# Design review: a minibinder for a DUF5615 domain-containing protein

The target was a DUF5615 domain-containing protein.

Target sequence: MKIVRYSELGNHVREEMKGARWILLHQDELQDALGALMFAELDGVLVAVDHRGSIPDDGLWRRAVHLLLVSSDLDADEIRLKTGITKVVAGDDTSLEEHLW

Starting binder sequence: ERVVPGAVFLTPEEERVAEEVAEDLREMVAPRGFRLRVKWRPGIVAFAITSVDDISDEEAREIRREAIEFFRRRLRERLQ

Computed backbone of the complex, before any changes:
Amino acid sequence: MKIVRYSELGNHVREEMKGARWILLHQDELQDALGALMFAELDGVLVAVDHRGSIPDDGLWRRAVHLLLVSSDLDADEIRLKTGITKVVAGDDTSLEEHLW
Amino acid sequence: ERVVPGAVFLTPEEERVAEEVAEDLREMVAPRGFRLRVKWRPGIVAFAITSVDDISDEEAREIRREAIEFFRRRLRERLQ
């Protein structure tokens, strides 16, 4: 399974994303990455976001997100039901990679 | 040529005025030598700002930040 980290993505987005199933983001990268994916016509790439640095603000951007990792003190089931995100994980001692499908 | 992508998340209310705001953004960036392309998805407008001149990474980050801030401000103004 091919995984790409947005922070390591260079200037050749389509080529570097070729065959990728997942893009992994930190919470601050979502708007940039989403724009880049939409204009590169990479609609089939699943988006995973590490959002443990803050409380998620607005549920609207979460429609673009398939996996959300939040701090262990938040209620993952509540967030999943409120947002409709496919999978929400609450945990401090884990990584996005452990929860991909 | 340099392409600077970004996106703005929209409420249903904001979606109803977002095309007008996108035109405002195009008018704001055009005199500065930038072209604007937009793509629409439910609840999201993505944009690509294209520079005819070379610009630095810092300049690209700045125009993206400016564009997002401008877009959000005009949405608020048009929804008053």
């Amino acid at each position: 399974m091919k995984i790409v980290r947005y922070s390591e993505l260079g200037n050749h987005v389509r080529e570097e994303m070729k065959g990728a199933r997942w893009i992994l983001l930190h919470q601050d990268e979502l708007q940039d990455a989403l724009g880049a994916l939409m204009f590169a016509e990479l609609d089939g790439v699943l988006v995973a976001v590490d959002h443990r640095g803050s409380i998620p603000d607005d549920g609207l951007w979460r429609r673009a997100v398939h996996l959300l990792l939040v701090s262990s003190d938040l209620d993952a089931d509540e967030i999943r039901l409120k947002t409709g995100i496919t999978k929400v994980v609450a945990g401090d001692d884990t990584s996005l990679e452990e929860h991909l499908w | 040529e340099r392409v600077v992508p970004g996106a703005v998340f929209l409420t249903p209310e904001e979606e109803r005025v977002a095309e007008e705001v996108a035109e405002d953004l195009r008018e704001m960036v055009a005199p500065r030598g930038f072209r604007l392309r937009v793509k629409w998805r439910p609840g999201i407008v993505a944009f690509a700002i294209t520079s005819v001149d070379d610009i630095s990474d810092e300049e690209a980050r700045e125009i993206r930040r400016e564009a997002i801030e401008f877009f959000r401000r005009r949405l608020r103004e048009r929804l008053q």

All structures and outcomes here were computed, so they describe predicted interface quality and have not been checked by experiment.

## L10->P/R41->F

The binder edits L10->P/R41->F were predicted to weaken binding greatly relative to the starting design. Binder R41 had rested against target M38 and formed a salt bridge with target D43, which phenylalanine cannot do. The variant could not be placed reliably on the target, and proline's backbone constraints may also have contributed.

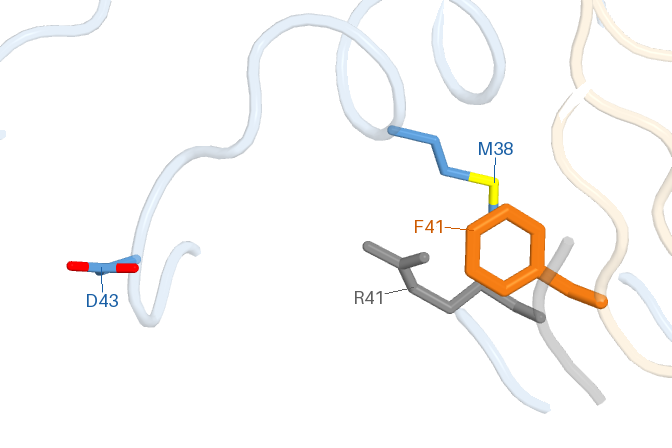
R41->F beside target M38 and D43, with the old side chain in gray, the new one in orange and target residues in blue. Throughout, dashed lines are the polar contacts of just the one model drawn; the description keeps to bonds found in a majority of the models.

## F9->W/A48->Y/R64->E

For F9->W/A48->Y/R64->E, the predicted effect was strongly negative, and no dependable complex emerged. Binder F9 had lain against target L30, Q31, L34, L60 and W61, and binder A48 against target F39, so larger rings may have crowded both sites. R64->E also put an acid where arginine had paired with target D32.

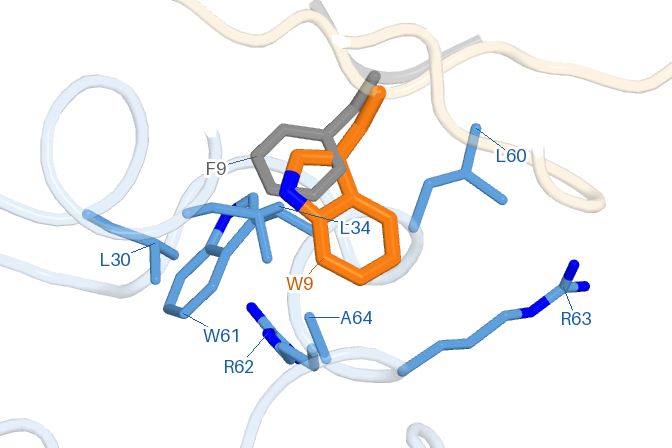
F9->W, with the variant laid onto the earlier pose, near target L30, L34, L60 and W61.

## I44->V/F47->H

I44->V/F47->H was predicted to be deleterious. In the binder's third strand, I44 had packed against target M38, which the shorter valine hardly reached. Binder position 47 only grazed target F39 with either side chain. Lost hydrophobic contact was a plausible cause, although histidine could have affected the binder's own fold.

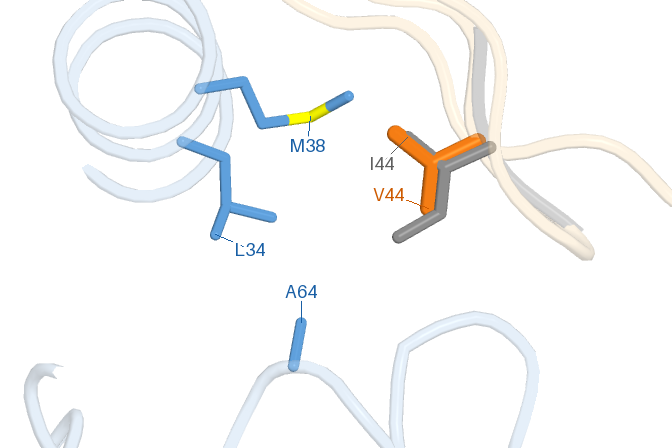
I44->V with target L34, M38 and A64.

## P5->R/A46->V

A large loss of binding was predicted for P5->R/A46->V. Binder P5 had covered target G35 and A36, while binder A46 sat against target M38 and F39. A long charged side chain and a branched one may have fitted poorly so close to this helix, but there was no trustworthy pose to inspect.

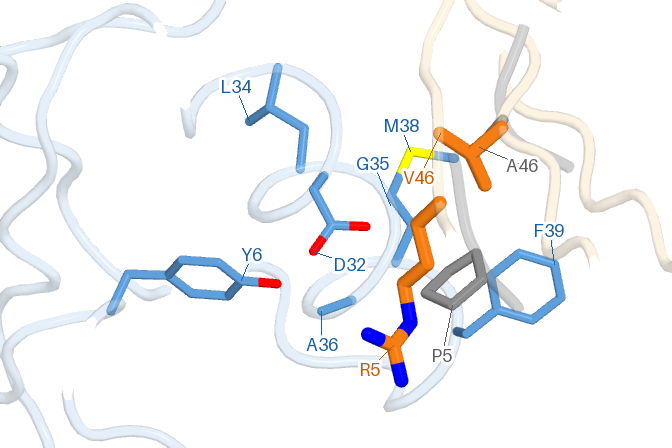
P5->R/A46->V near target G35, A36, M38 and F39.

## F9->R/I44->L

F9->R/I44->L was predicted to weaken binding, and its placement on the target was uncertain. Arginine brought a charge to where binder F9 had met a largely nonpolar patch, which could be costly. Leucine also changed the shape of the binder side chain that had leaned on target M38.

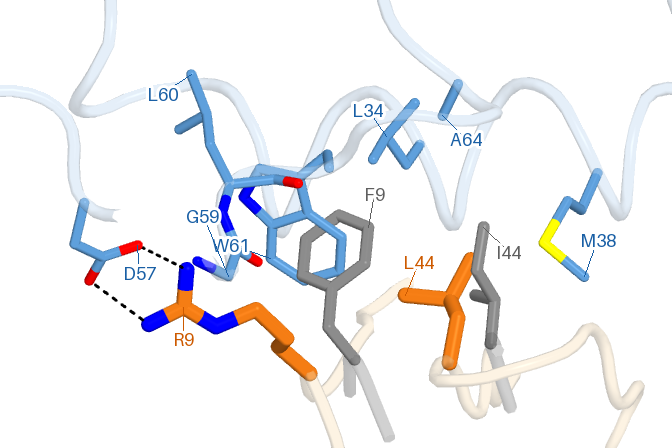
F9->R/I44->L near target L34, M38, L60 and W61.

## F9->Y/F47->V

The predicted effect of F9->Y/F47->V was negative. Binder Y9 kept target L34 but lost the packing that phenylalanine had made with target L30, Q31, L60 and W61. Binder position 47 remained marginal to the interface, which suggested that the added hydroxyl was poorly accommodated.

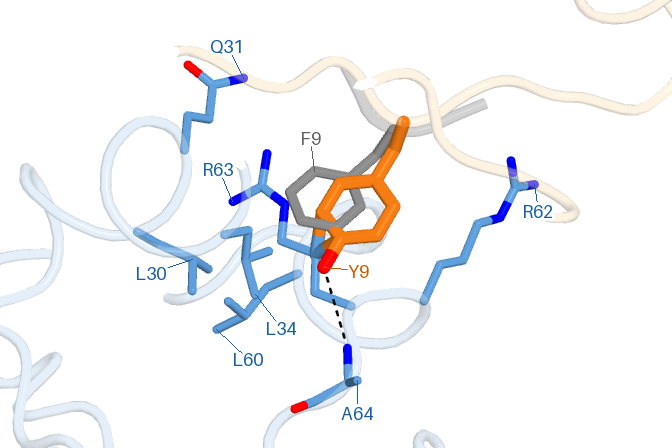
F9->Y with target L30, Q31, L34 and L60.

## A7->L/A46->V

A7->L/A46->V was predicted to be highly deleterious and gave no credible bound arrangement. Binder A7 had touched target L34 while its backbone hydrogen-bonded to target Q31. Such bonds need the chains to approach closely, and enlarging either alanine may have held them apart.

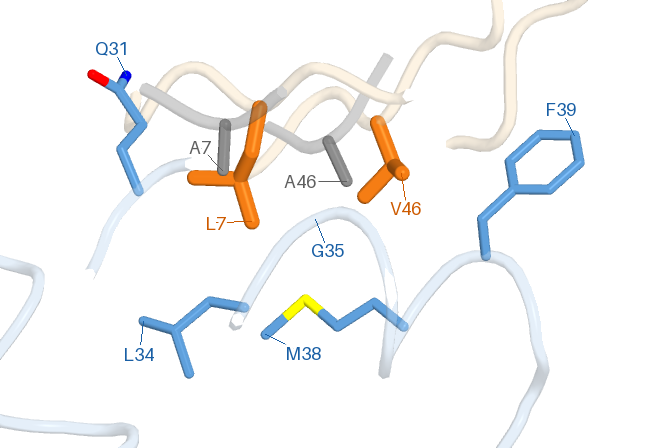
A7->L/A46->V near target Q31, L34, M38 and F39.

## P5->Y/V52->P

P5->Y/V52->P was predicted to strengthen binding, and this variant replaced the start as the best design so far. In the binder's first strand, Y5 retained target G35 and A36 and also reached target R14 and F39. Small helix residues leave room for a flat ring, which probably explained the gain, although binder R37 now lay near the like charge of target R14. Binder P52, in a loop, made no lasting target contact but could have helped indirectly.

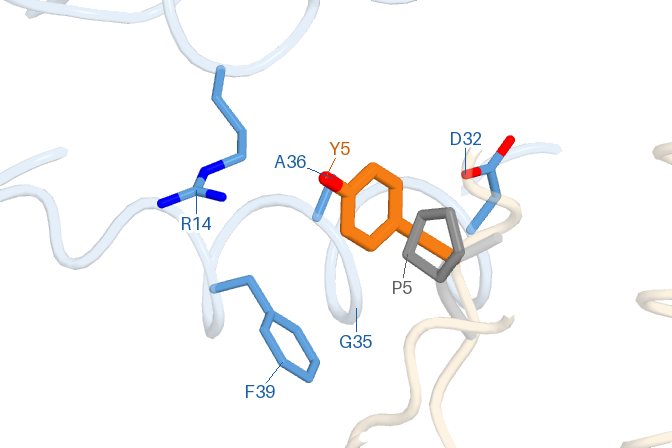
P5->Y with target R14, G35, A36 and F39.

## Y5->F/K39->I/F47->N

Against the best design so far, Y5->F/K39->I/F47->N had a strongly negative predicted effect. The binder shifted, leaving its F5 on target D32 and breaking the hydrogen bonds from its A7 to target Q31. Binder I39 kept target F39 but lost target M38 and lysine's salt bridge to target E41. Binder N47 stayed peripheral. No single edit could be blamed.

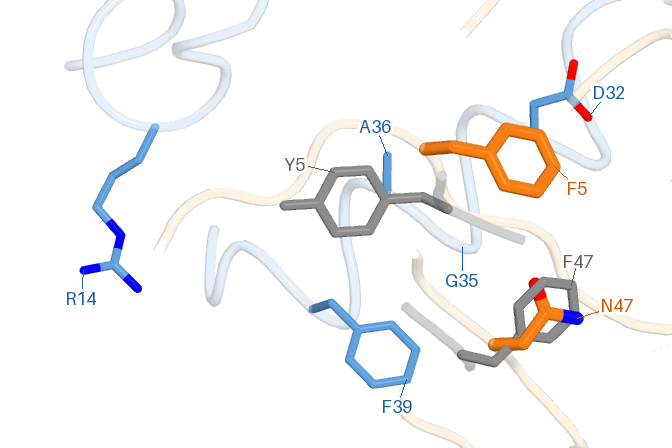
Y5->F/F47->N near target R14, D32, G35, A36 and F39.

## K39->I/P42->E/A46->W

Weaker binding was predicted for K39->I/P42->E/A46->W. Binder W46 added contacts with target L34 and G35, but the pose moved and binder A7 lost its bond to the backbone of target Q31. Binder I39 could not pair with target E41, and binder E42 merely brushed target R63. The extra packing apparently did not repay these losses.

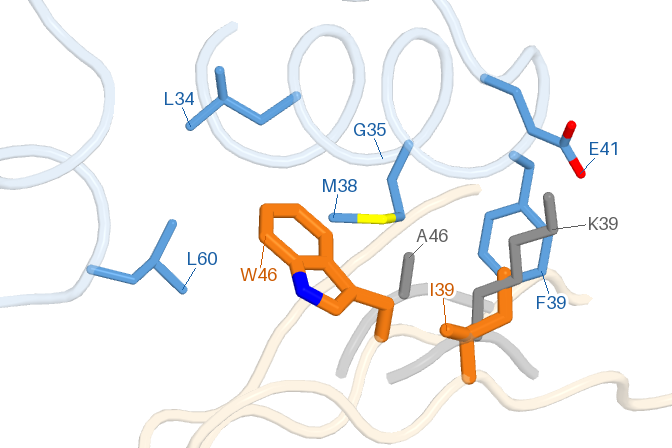
K39->I/A46->W with target L34, G35, M38, F39 and E41.

## K39->E/P42->A

K39->E/P42->A was predicted to weaken binding sharply. Binder E39 still met target F39, but the packing on target M38 and the salt bridge to target E41 disappeared. Reversing the charge near that acid likely outweighed a new hydrogen bond from the backbone of binder A42 to target R63.

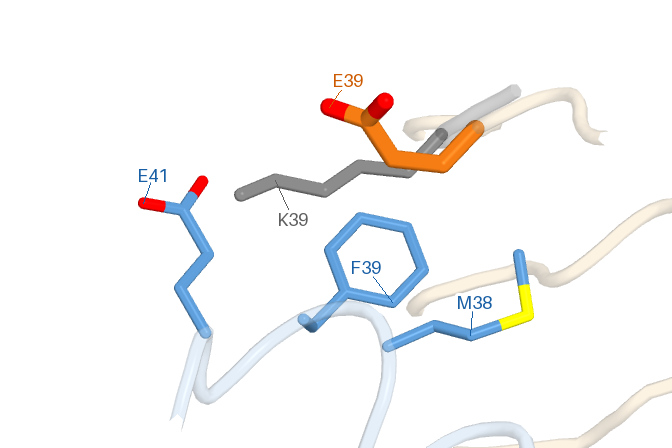
K39->E with target M38, F39 and E41.

## A7->K/A46->V/R72->T

The variant A7->K/A46->V/R72->T was predicted to be deleterious. In a shifted pose, binder K7 hydrogen-bonded to target Q31 and reached target M38, but gave up the backbone pairing and target L34. Binder V46 added target G35, binder T72 made no steady contact, and the binder's N-terminus found target N11. These new contacts seemed a poor exchange for the original close fit.

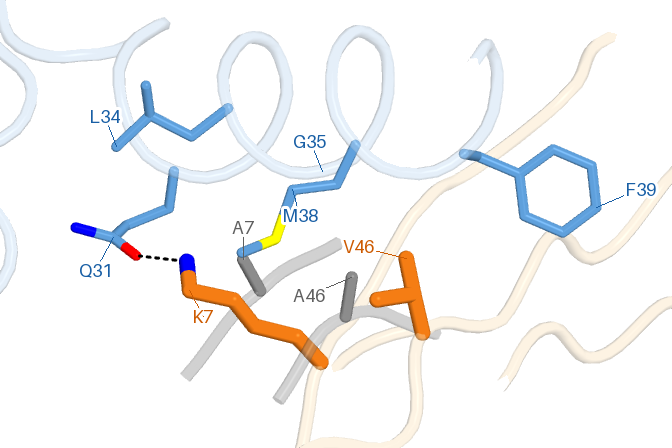
A7->K/A46->V with target Q31, L34, G35, M38 and F39.

## G6->A/F9->A/D24->E

The predicted effect of G6->A/F9->A/D24->E was positive, and all three edits were carried forward. Binder A9 sat on target G59 and L60, where phenylalanine had met target L34 and L60. Binder I44 gained packing with target R63, and binder K39 with target E41. Binder Y5 and R37 no longer approached target R14, and binder A7 lost a hydrogen bond to target Q31 but kept the backbone pairing.

Removing the ring may have let the sheet settle more favorably. Binder A6 only skimmed the target and binder E24 made no steady contact, though neither was tested separately.

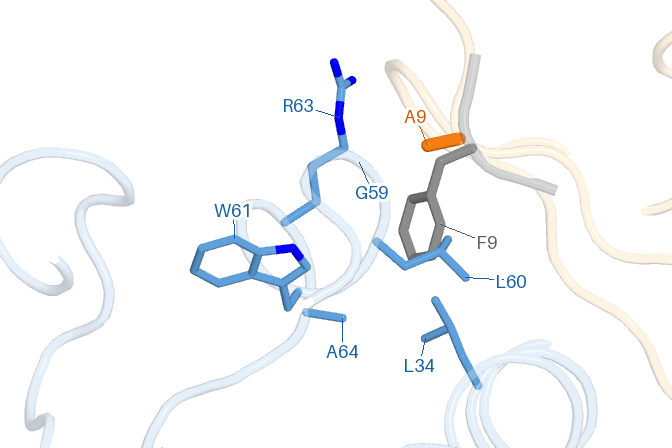
F9->A with target L34, G59, L60 and R63.

## A7->Q/L10->D/W40->I

A7->Q/L10->D/W40->I was predicted to be severely deleterious, with no reliable model of the complex. Glutamine may have been too large for the place of binder A7 beside target Q31 and L34, consistent with the leucine and lysine variants. Binder L10 and W40 had scarcely contacted the target, but replacing them could have disturbed the fold.

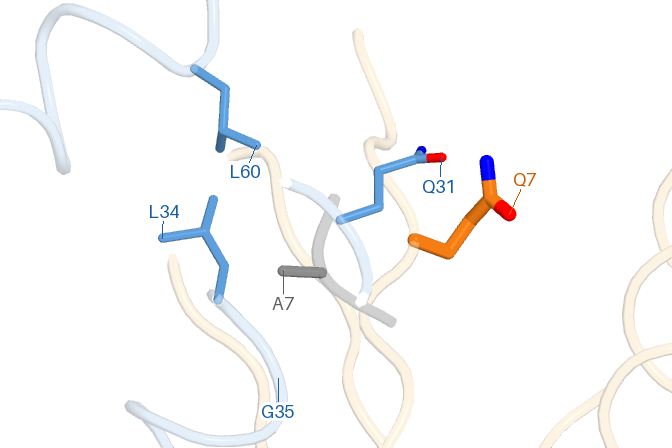
A7->Q near target Q31, L34, G35 and L60.

## Y5->Q/K39->H

Binding was predicted to fall steeply with Y5->Q/K39->H. Binder Q5 still covered target G35 and A36 but no longer reached target F39. Binder H39 hydrogen-bonded to the backbone of target M38 yet lost the salt bridge to target E41, as expected of a mostly uncharged side chain. Either loss could have mattered.

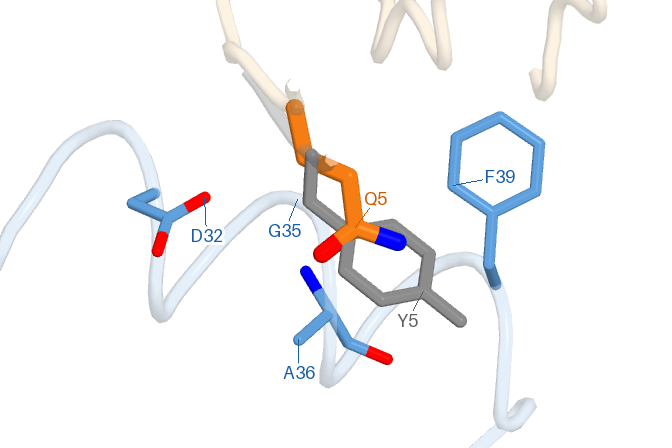
Y5->Q with target D32, G35, A36 and F39.

## A9->Y/F47->Y/A48->G

A9->Y/F47->Y/A48->G had a large negative predicted effect. Binder Y9 traded target G59 for target L34, and binder I44 lost target R63, largely restoring the contacts seen before position 9 became small. Binder G48 gave up most of its contact with target F39, which binder Y47 only grazed. Both the returning bulk and the missing methyl group were plausible causes.

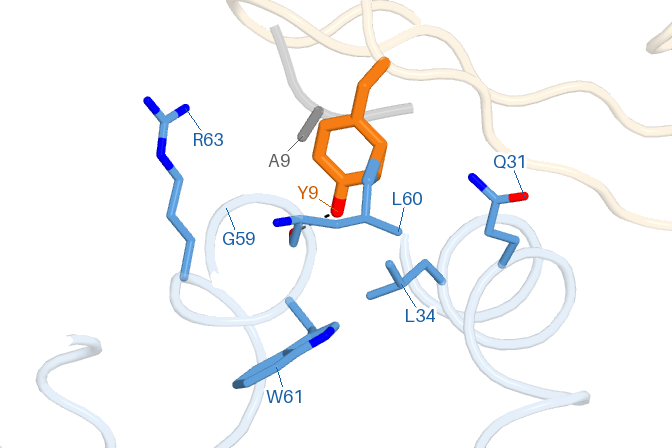
A9->Y with target L34, G59, L60 and R63.

## V8->A/R41->F/I44->Y

V8->A/R41->F/I44->Y was predicted to weaken binding substantially. Binder I44 had spanned target L34, M38, L60 and R63, whereas tyrosine kept only M38. Binder F41 still met target M38, and binder V8 had contributed little contact. This pointed to a poor fit for the ring at position 44, without isolating it.

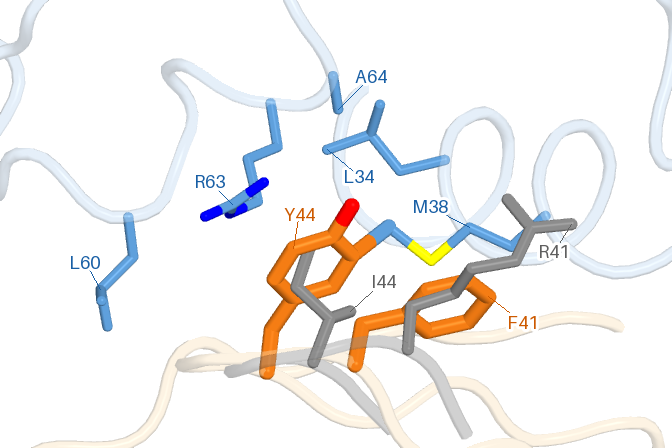
R41->F/I44->Y with target L34, M38, L60 and R63.

## Y5->F/E62->R

Y5->F/E62->R was predicted to be beneficial, and both edits were kept. Binder F5 covered target G35, A36 and F39 just as tyrosine had, while binder R62, in the second helix, made no persistent target contact. The contacts therefore did not explain the gain. The hydroxyl did appear dispensable, so the earlier variant containing Y5->F may have suffered from its other edits.

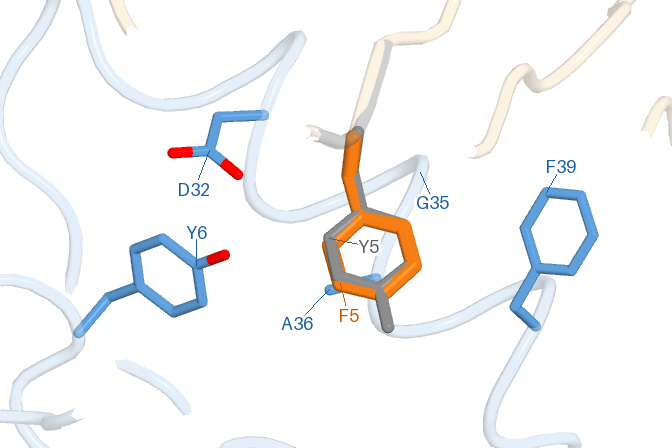
Y5->F with target G35, A36 and F39.

## L10->R/R37->M

For L10->R/R37->M, the predicted effect was strongly negative. Binder R10 formed a salt bridge with target D57, and binder M37 stayed on target F39. However, the pose shifted, binder F5 lost target G35, A36 and F39, and binder V4 took over only the first two. The new charge pair may have drawn the first strand out of its better position.

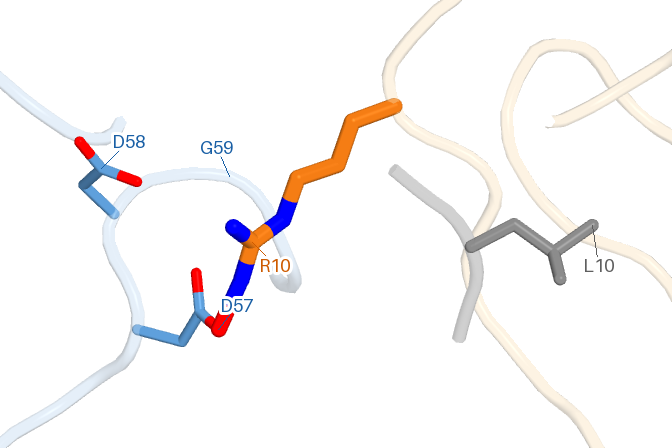
L10->R, with the old binder laid onto the new pose, near target D57, D58 and G59.

## The final design and what the target wants

The best design overall carried P5->F/G6->A/F9->A/D24->E/V52->P/E62->R. It was predicted to bind far better than the start, through a confidently modelled interface.

Final binder sequence: ERVVFAAVALTPEEERVAEEVAEELREMVAPRGFRLRVKWRPGIVAFAITSPDDISDEEARRIRREAIEFFRRRLRERLQ

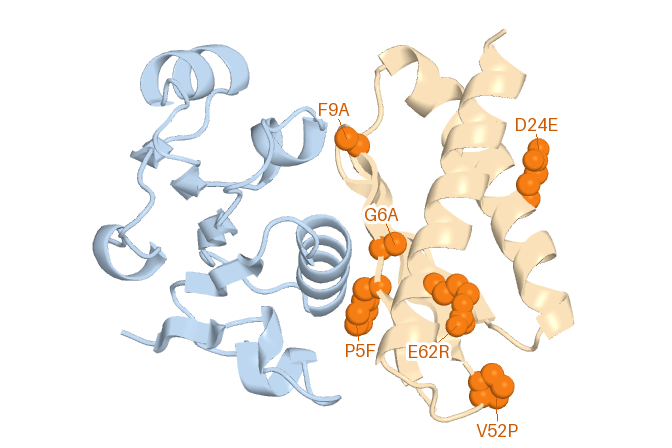
The whole final complex, with the target in pale blue, the binder in pale orange and side chains that differ from the start as orange spheres.

The predictions favored a binder sheet lying close against the target helix that carries Q31 to F39. Because every variant combined edits, the preferences at individual positions remain inferences. Binder position 5 did best with an aromatic ring over target G35, A36 and F39. Alanine suited binder position 7, whose backbone paired with target Q31, as well as position 9 against target G59 and L60, and positions 46 and 48 against the target's M38 and F39 patch.

Isoleucine was favored at binder position 44, between target L34, M38 and R63, and lysine at binder position 39, where it combined packing with a salt bridge to target E41. Binder R37, R41 and I68 completed the surface against target F39, M38 and Q31 respectively, and binder R64 paired with target D32.

The predictions argued against enlarging binder positions 7, 9 and 46, replacing binder K39 or I44, and accepting new peripheral contacts at the cost of shifting the sheet along the target.